# Redesigning a nanobody against a bacterial toxin

A loop lysine, met by two acidic side chains of the starting nanobody, was the most distinctive residue at this site on a bacterial toxin. The structures and binding effects here were all computed, and none was measured.

Target toxin: MRNKRIEFNTEKNDWLKKERGISFEEVIRAIESEAGLLDDVQHSLHKHQHVFVINMRGYAYNVPYVEDEEKIFLKTAYPSRKAKKIYKLK

Starting nanobody: QVQLQESGGGLVQAGGSLRLSCAASGTTFSIIEMGWYRQAPGKEREFVATIYSNGFTYYADSVKGRFTISRDNAKNTVYLQMNSLKPEDTAVYYCAVDILASPNGFYWGQGTQVTVSS

Backbone model:
Amino acid sequence: MRNKRIEFNTEKNDWLKKERGISFEEVIRAIESEAGLLDDVQHSLHKHQHVFVINMRGYAYNVPYVEDEEKIFLKTAYPSRKAKKIYKLK
Amino acid sequence: QVQLQESGGGLVQAGGSLRLSCAASGTTFSIIEMGWYRQAPGKEREFVATIYSNGFTYYADSVKGRFTISRDNAKNTVYLQMNSLKPEDTAVYYCAVDILASPNGFYWGQGTQVTVSS
């Protein structure tokens, strides 16, 4: 399990709630759950970034993030039809 | 609507220093990520340094220890302090910012020329 503190920008969180109906609080719960965290991969284009792939409410989300030794910083979260198919969510 | 204004480029002798600045305007949202890329003639644009709104920084291996990125959130401005400059650092330096709304990547500046003579 991850021991690092997870941070995010609160203004981005407000935007996600308004525009996508999701929140980083919900994202964090998925990351920290056995069933919610589907994958953790290096970003294909931005090599210093990683991406959590998570299941929230039966849909797959990509969550780009960066980290240091103590903290994880979540950049955003967006739904991914491709990831839903890859990880066989209904 | 978002506008990026780069400054601080110029001609400098090897071993010298320059400080680049890039001010972002036209947005009321926090900028999640601000950074610098560069492109030398005949080469692809390459990553130099980036800084996140929480203060995390990342550098290309070629500039680690010589360049320092910083930001002033109140001014929406990112800085690149370039020390111990080498002729290989000669390039057009581009500011790039990532703002809340777009999945399409960065807003880019017009670039500022840095020329390091031996």

Numbering runs sequentially along each chain, with no antibody scheme. Replaced residues belong to the binder, and their contact partners to the target. Each mutant was built on the incumbent, the best design so far, and its replacements were kept only if it took that place.

## Y58K and F106Y

The binder's Tyr58, in CDR2, lay against the target's His48 and Val66 and hydrogen-bonded to the Glu67 backbone; Phe106, in CDR3, had no lasting partner. The mutant was predicted to bind worse than the incumbent. Tyr106 reached His46 and Gln49, but Lys58 only grazed His48 and Glu67, and CDR1 loosened from Glu11, which perhaps outweighed the gain.

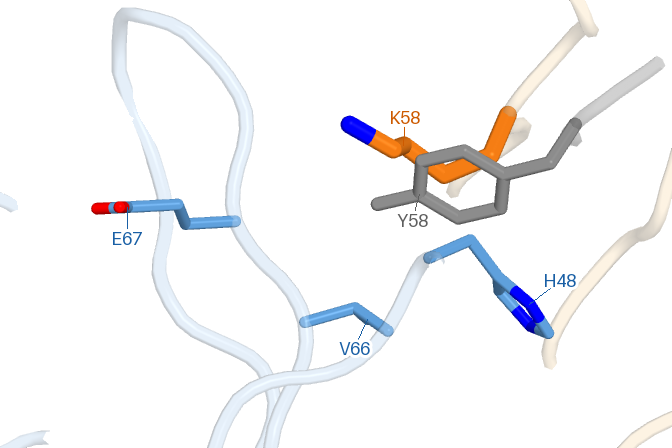
Y58K beside target His48, Val66 and Glu67, with the old side chain gray, the new one orange and target residues blue. These views use one predicted model apiece and draw its polar contacts as dashes; the discussion ignores those that don't recur across predictions.

## S53H and Y58I

In CDR2, Ser53 brushed Asn9 and Phe73, while Tyr58 held His48, Val66 and Glu67. Computed binding deteriorated. No reliable pose emerged, so contacts could not explain why.

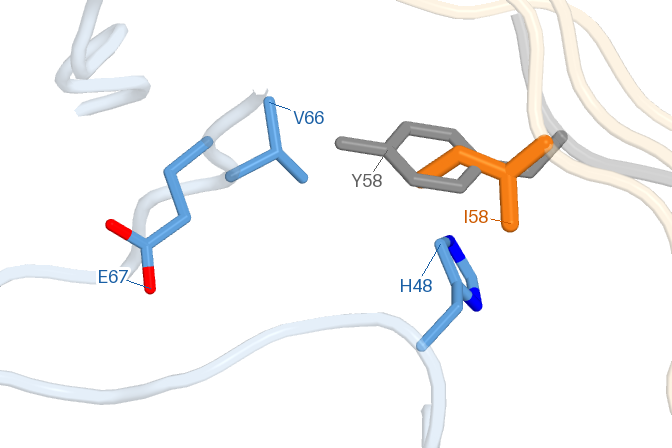
Y58I with target His48, Val66 and Glu67.

## Y58K and L100M

The Tyr58 replacement came with one at Leu100, which rested on Lys12 and bonded to it through the CDR3 backbone. The modelled interface was less stable. Met100 spread onto Glu11 and Trp15, but Lys58 lacked the Val66 contact and the binder's Phe29 left Glu11. Wider reach at position 100 was apparently not enough.

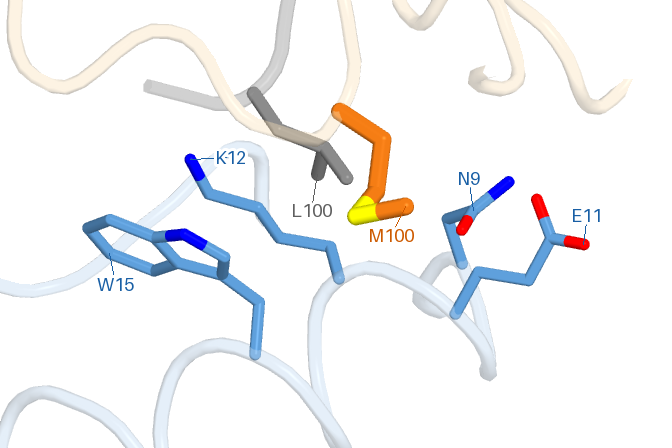
L100M with target Glu11, Lys12 and Trp15.

## S30F and I32D

In CDR1, Ser30 hydrogen-bonded to Glu11, and Ile32 sat against Asn9 and Lys75, the loop lysine. The predicted outcome was a loss of binding. The pose was uncertain, though removing a bonding hydroxyl and charging a greasy position could both have hurt.

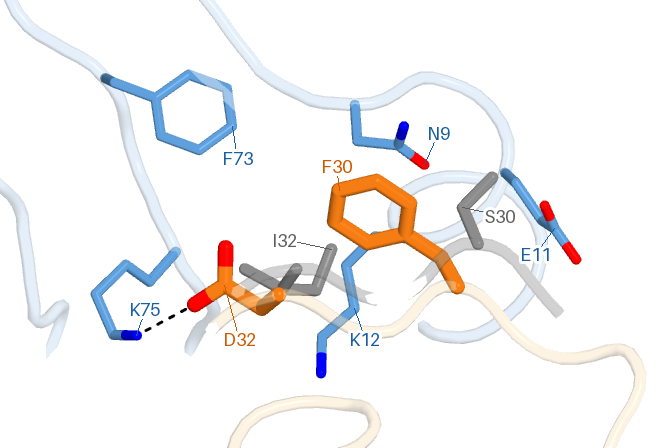
S30F and I32D with target Asn9, Glu11 and Lys75.

## S30E and Y52W

Ser30 bonded to Glu11; Tyr52, in CDR2, bonded to His48 and Gln49 and covered Val66 and Phe73. With these replacements, the binder was expected to bind worse. Without a trustworthy pose, repulsion from Glu11 and crowding by tryptophan remained guesses.

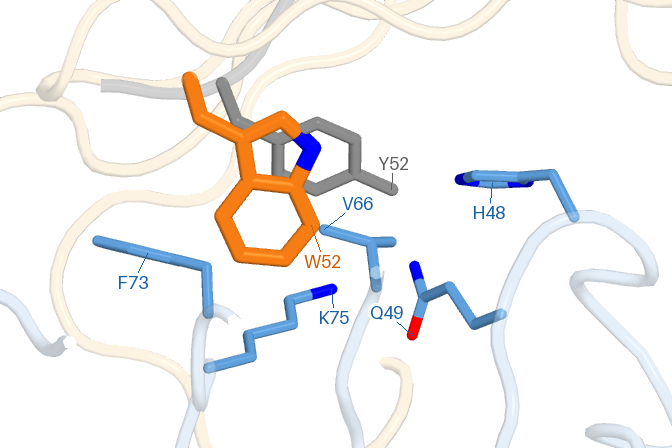
Y52W with target His48, Gln49, Val66 and Phe73.

## Y58K and L100V

Tyr58 again started on His48, Val66 and Glu67, and Leu100 on Lys12. This mutant was predicted to stick better and became the incumbent. Lys58 preserved the tyrosine's contacts, Val100 added Glu11 and Trp15, and the binder's Ser53 and Asn54 bonded to Asn9 and Glu7. Only position 100 differed from the Y58K/L100M mutant, suggesting that compact valine seated better than methionine.

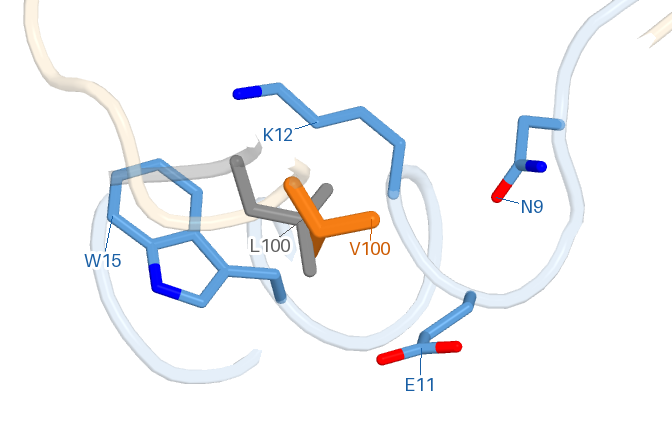
L100V with target Glu11, Lys12 and Trp15.

## I32M and S53R

Ile32 now touched Asn9, Lys12, Phe73 and Lys75, and Ser53 bonded to Asn9. Predicted binding deteriorated sharply. Met32 lost Phe73 and Lys75, Arg53 found no stable partner, and the binder's Tyr52 lost its hydrogen bonds. The longer side chains may have pried this region apart.

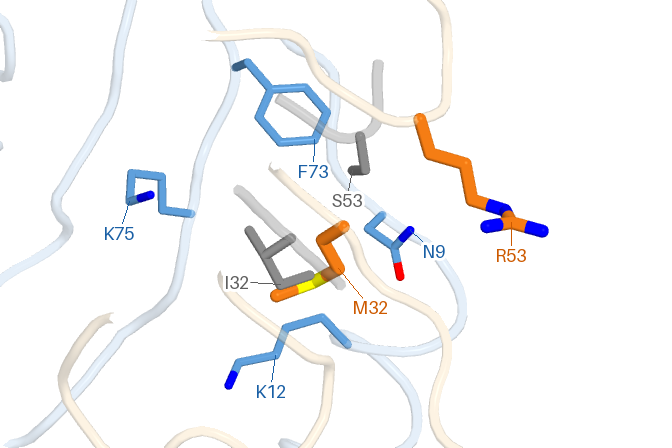
I32M and S53R with target Asn9, Phe73 and Lys75.

## N104S

Asn104, in CDR3, only skimmed Tyr78. The modelled interface was about as stable as before, and the incumbent stayed. Serine made no lasting contact, but there had probably been little to lose.

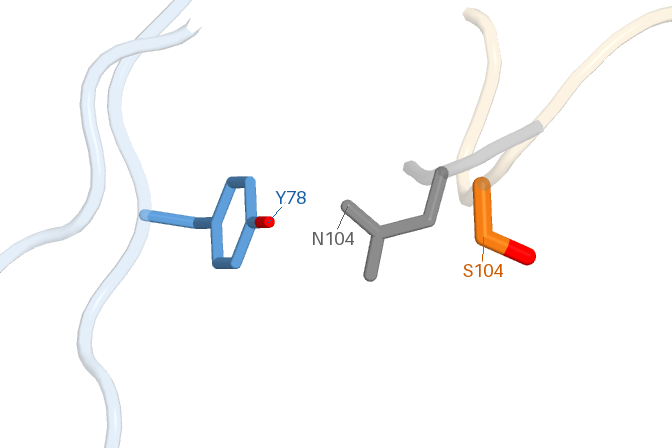
N104S with target Tyr78.

## Y52V and D98F

Tyr52 bonded to His48 and Gln49 and lay across Val66, Phe73 and Lys75; Asp98, in CDR3, formed a salt bridge with Lys75. The computed result was weaker binding. Val52 retained only Phe73, while Phe98 leaned on Lys75 and Thr76. Nonpolar contact seemed a poor trade for the polar bonds.

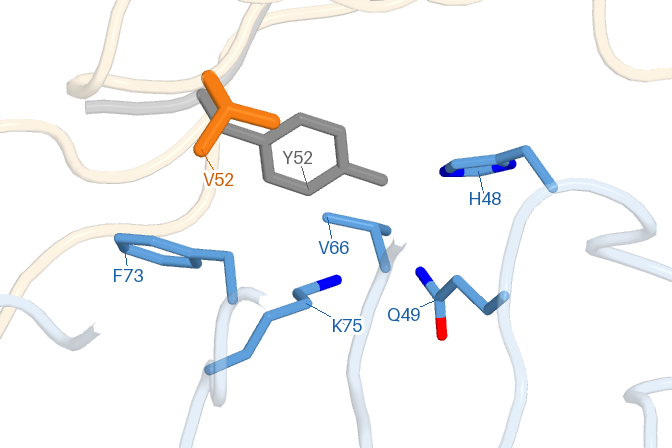
Y52V with target His48, Gln49, Val66 and Phe73.

## E33S and N104G

Glu33, in CDR1, paired with Lys75 and bonded to Gln49; Asn104 skimmed Tyr78. The mutant was expected to bind worse. Ser33 scarcely reached Lys75, and Gly104 held nothing. Since position 104 had tolerated serine, the missing salt bridge was the likelier cause.

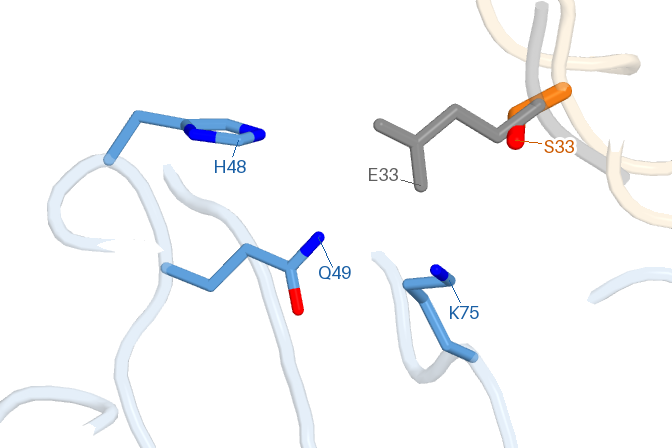
E33S with target Gln49 and Lys75.

## P103E and G105V

In CDR3, Pro103 made a backbone hydrogen bond to Arg20, and Gly105 had no regular partner. The mutant was predicted to bind better and became the incumbent. Glu103 formed salt bridges with Lys12 and Arg20, lay against Trp15 and bonded to Thr76, while the binder's Asn104 engaged His46 and Gln49. An acid plausibly suited this basic patch, though Val105, without steady contact, may have helped shape the loop.

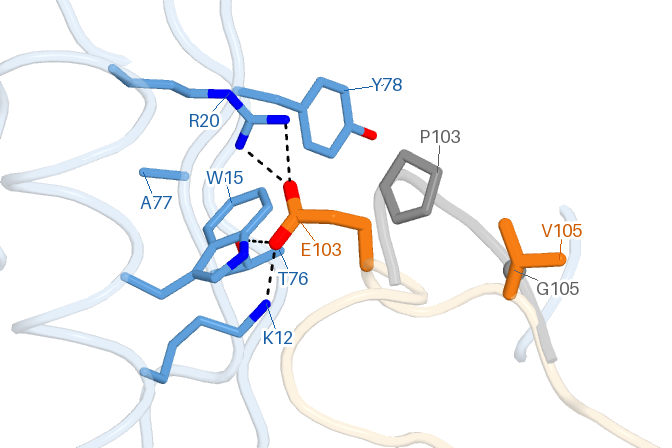
P103E and G105V with target Lys12, Trp15, Arg20 and Thr76.

## F56Y and E103R

Phe56, in CDR2, rested on Val66, Glu67 and Asp68; Glu103 bridged Lys12 and Arg20. Modelled binding deteriorated greatly. Tyr56 added Lys71 and a bond to the Glu67 backbone, but Arg103 lost both salt bridges and put positive charge beside Arg20. That reversal probably dominated.

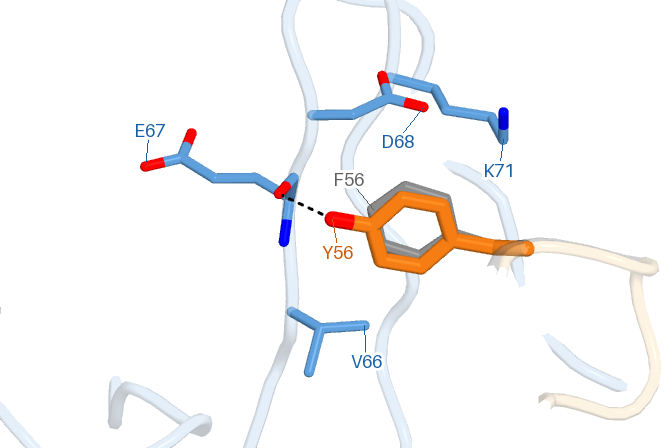
F56Y with target Val66, Glu67, Asp68 and Lys71.

## F29Y and N54V

Phe29, in CDR1, grazed Glu11 and Trp15; Asn54, in CDR2, bonded to Glu7 and touched Phe73. The interface was predicted to be less stable. Tyr29 remained marginal, while Val54 kept Phe73 but could not bond to Glu7, the likelier cost.

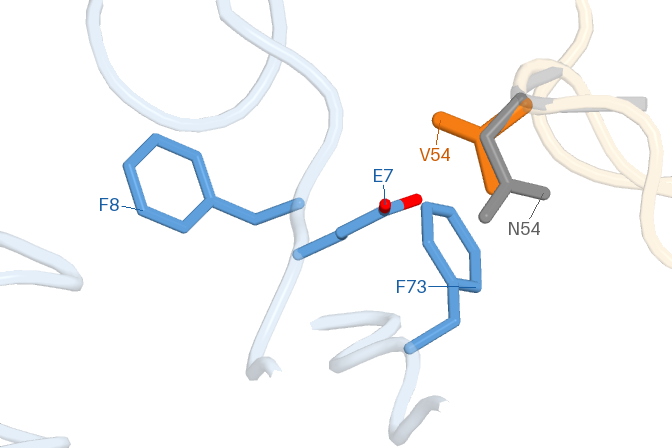
N54V with target Glu7 and Phe73.

## S53T and K58E

Ser53 bonded to Asn9, and Lys58 to the Glu67 backbone. The computed outcome was a loss of binding. Both bonds vanished, although Glu58 lay against His48 and Val66. Threonine's extra methyl may have fitted badly, and glutamate could not donate a hydrogen bond as lysine could.

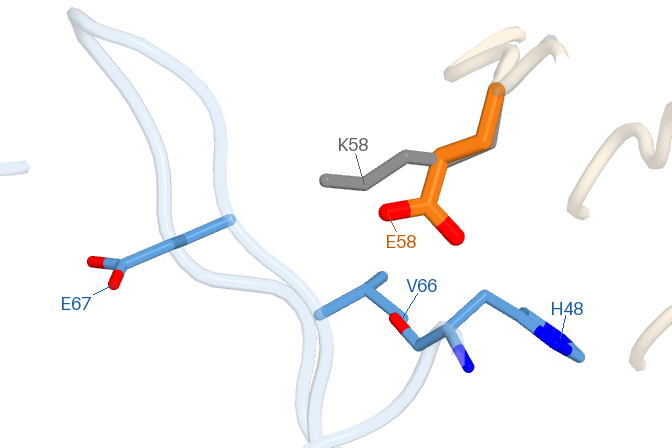
K58E with target His48, Val66 and Glu67.

## I32E and T50M

Ile32 sat on Asn9 and Phe73, while Thr50, in CDR2, brushed His48. The mutant was expected to bind less well. Glu32 bonded to Asn9 but left Phe73, the binder's Ser53 lost Asn9, and Met50 gained nothing. A charge probably suited the aromatic neighbor poorly.

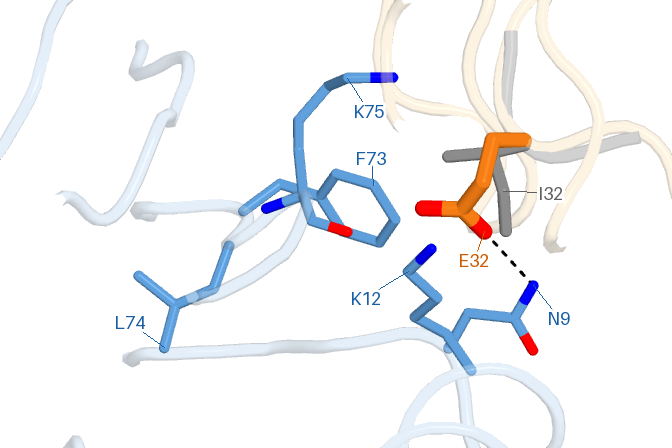
I32E with target Asn9 and Phe73.

## V100L

Val100 nestled against Glu11, Lys12 and Trp15. Restoring leucine was predicted to weaken binding. It kept the same partners, but the binder's Ser30 lost its backbone bond to Glu11. This lone replacement confirmed the computed preference for valine, perhaps because larger side chains nudged CDR1 aside.

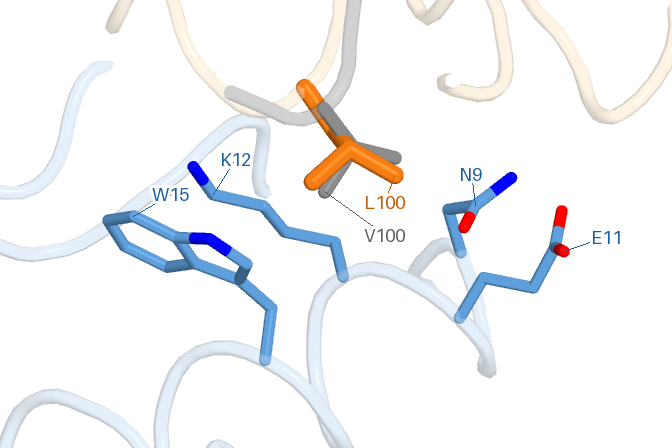
V100L with target Glu11, Lys12 and Trp15.

## F56N and N104H

Phe56 covered Val66, Glu67 and Asp68, and Asn104 now bonded to His46, Gln49 and Lys75. Predicted binding fell steeply. Asn56 bonded to Lys71 but left Glu67 and Asp68, His104 touched only Tyr78, and the binder's Glu103 lost Lys12 and its Thr76 bond. Position 104 had seemingly become important in the remodelled loop, though either replacement could have contributed.

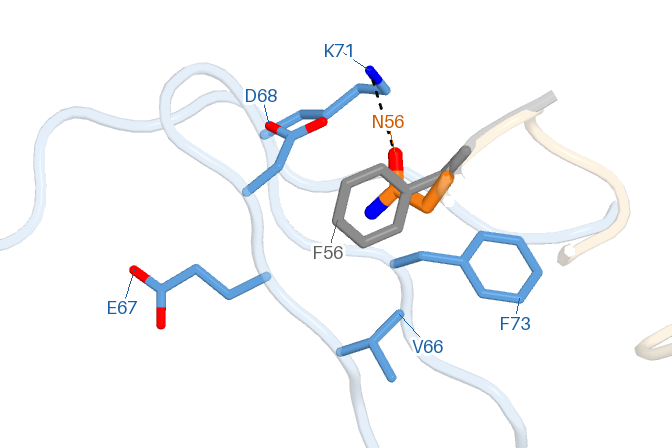
F56N with target Val66, Glu67, Asp68 and Lys71.

## F56M

Phe56, lying on Val66, Glu67 and Asp68, was replaced alone. The modelled interface was more stable, making this mutant the incumbent. Met56 kept those partners and added Lys71. A flexible, nonpolar chain may have followed this surface better than a rigid ring.

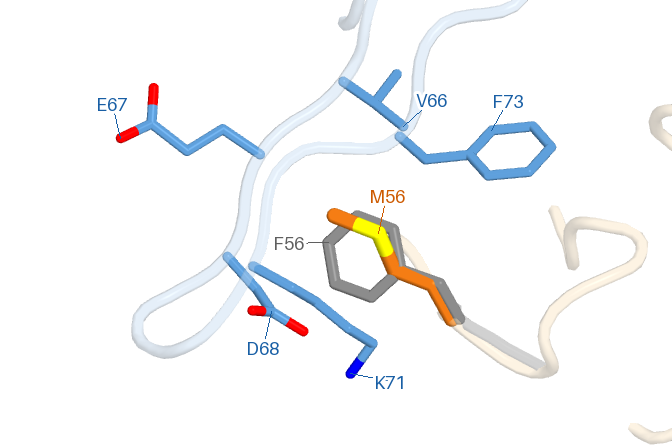
F56M with target Val66, Glu67, Asp68 and Lys71.

## M56R and K58G

Met56 spanned Val66, Glu67, Asp68 and Lys71; Lys58 bonded to the Glu67 backbone. The prediction was a large loss of binding. Arg56 formed salt bridges with Glu7 and Asp68, but left Val66 and approached the like charge of Lys71, while Gly58 lost its hold. The new ion pairs apparently could not compensate.

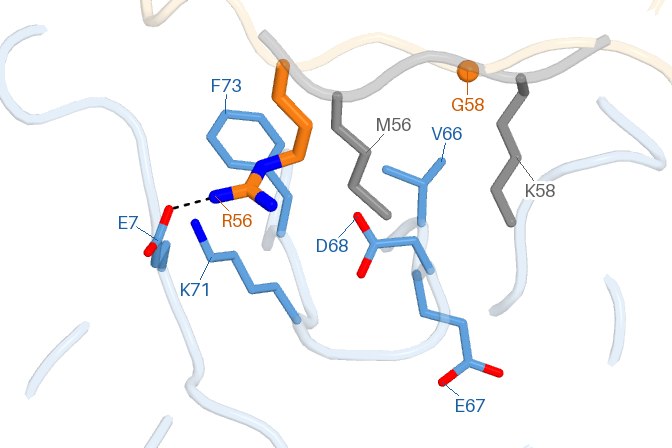
M56R and K58G with target Glu7, Val66, Asp68 and Lys71.

## What this target wants

The best design carried F56M, Y58K, L100V, P103E and G105V. It was predicted to bind far better than the start, with a confidently modelled interface.

Final nanobody: QVQLQESGGGLVQAGGSLRLSCAASGTTFSIIEMGWYRQAPGKEREFVATIYSNGMTKYADSVKGRFTISRDNAKNTVYLQMNSLKPEDTAVYYCAVDIVASENVFYWGQGTQVTVSS

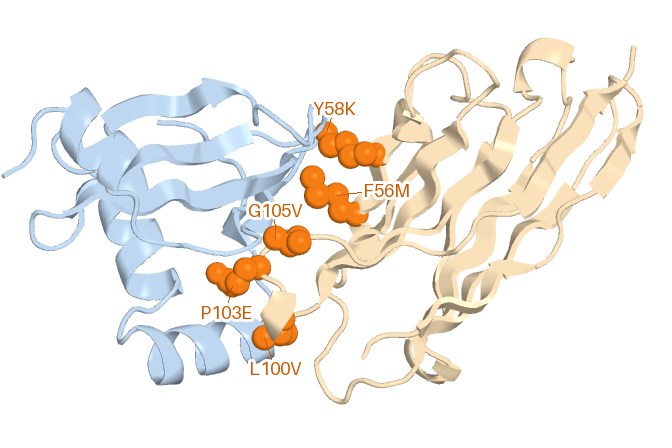
The final complex, with the target pale blue, the binder pale orange and side chains differing from the start as orange spheres.

The predictions favored acids facing the target's basic residues: Glu33 and Asp98 at Lys75, and Glu103 between Lys12 and Arg20. For packing, they favored the binder's compact Val100 by Trp15, flexible Met56 over Val66 and Lys71, and Ile32 and Tyr52 against Phe73. Hydrogen bonds came from the binder's Ser30, Ser53, Asn54 and Lys58, and from Asn104 once CDR3 had changed.

Most of these preferences were inferred from paired replacements, with the firmest support for Val100 and Met56. The predictions argued against extra bulk at binder positions 53 and 100, acids at 32 and 58, arginine at 56 or 103, and giving up the salt bridges to the target's Lys75.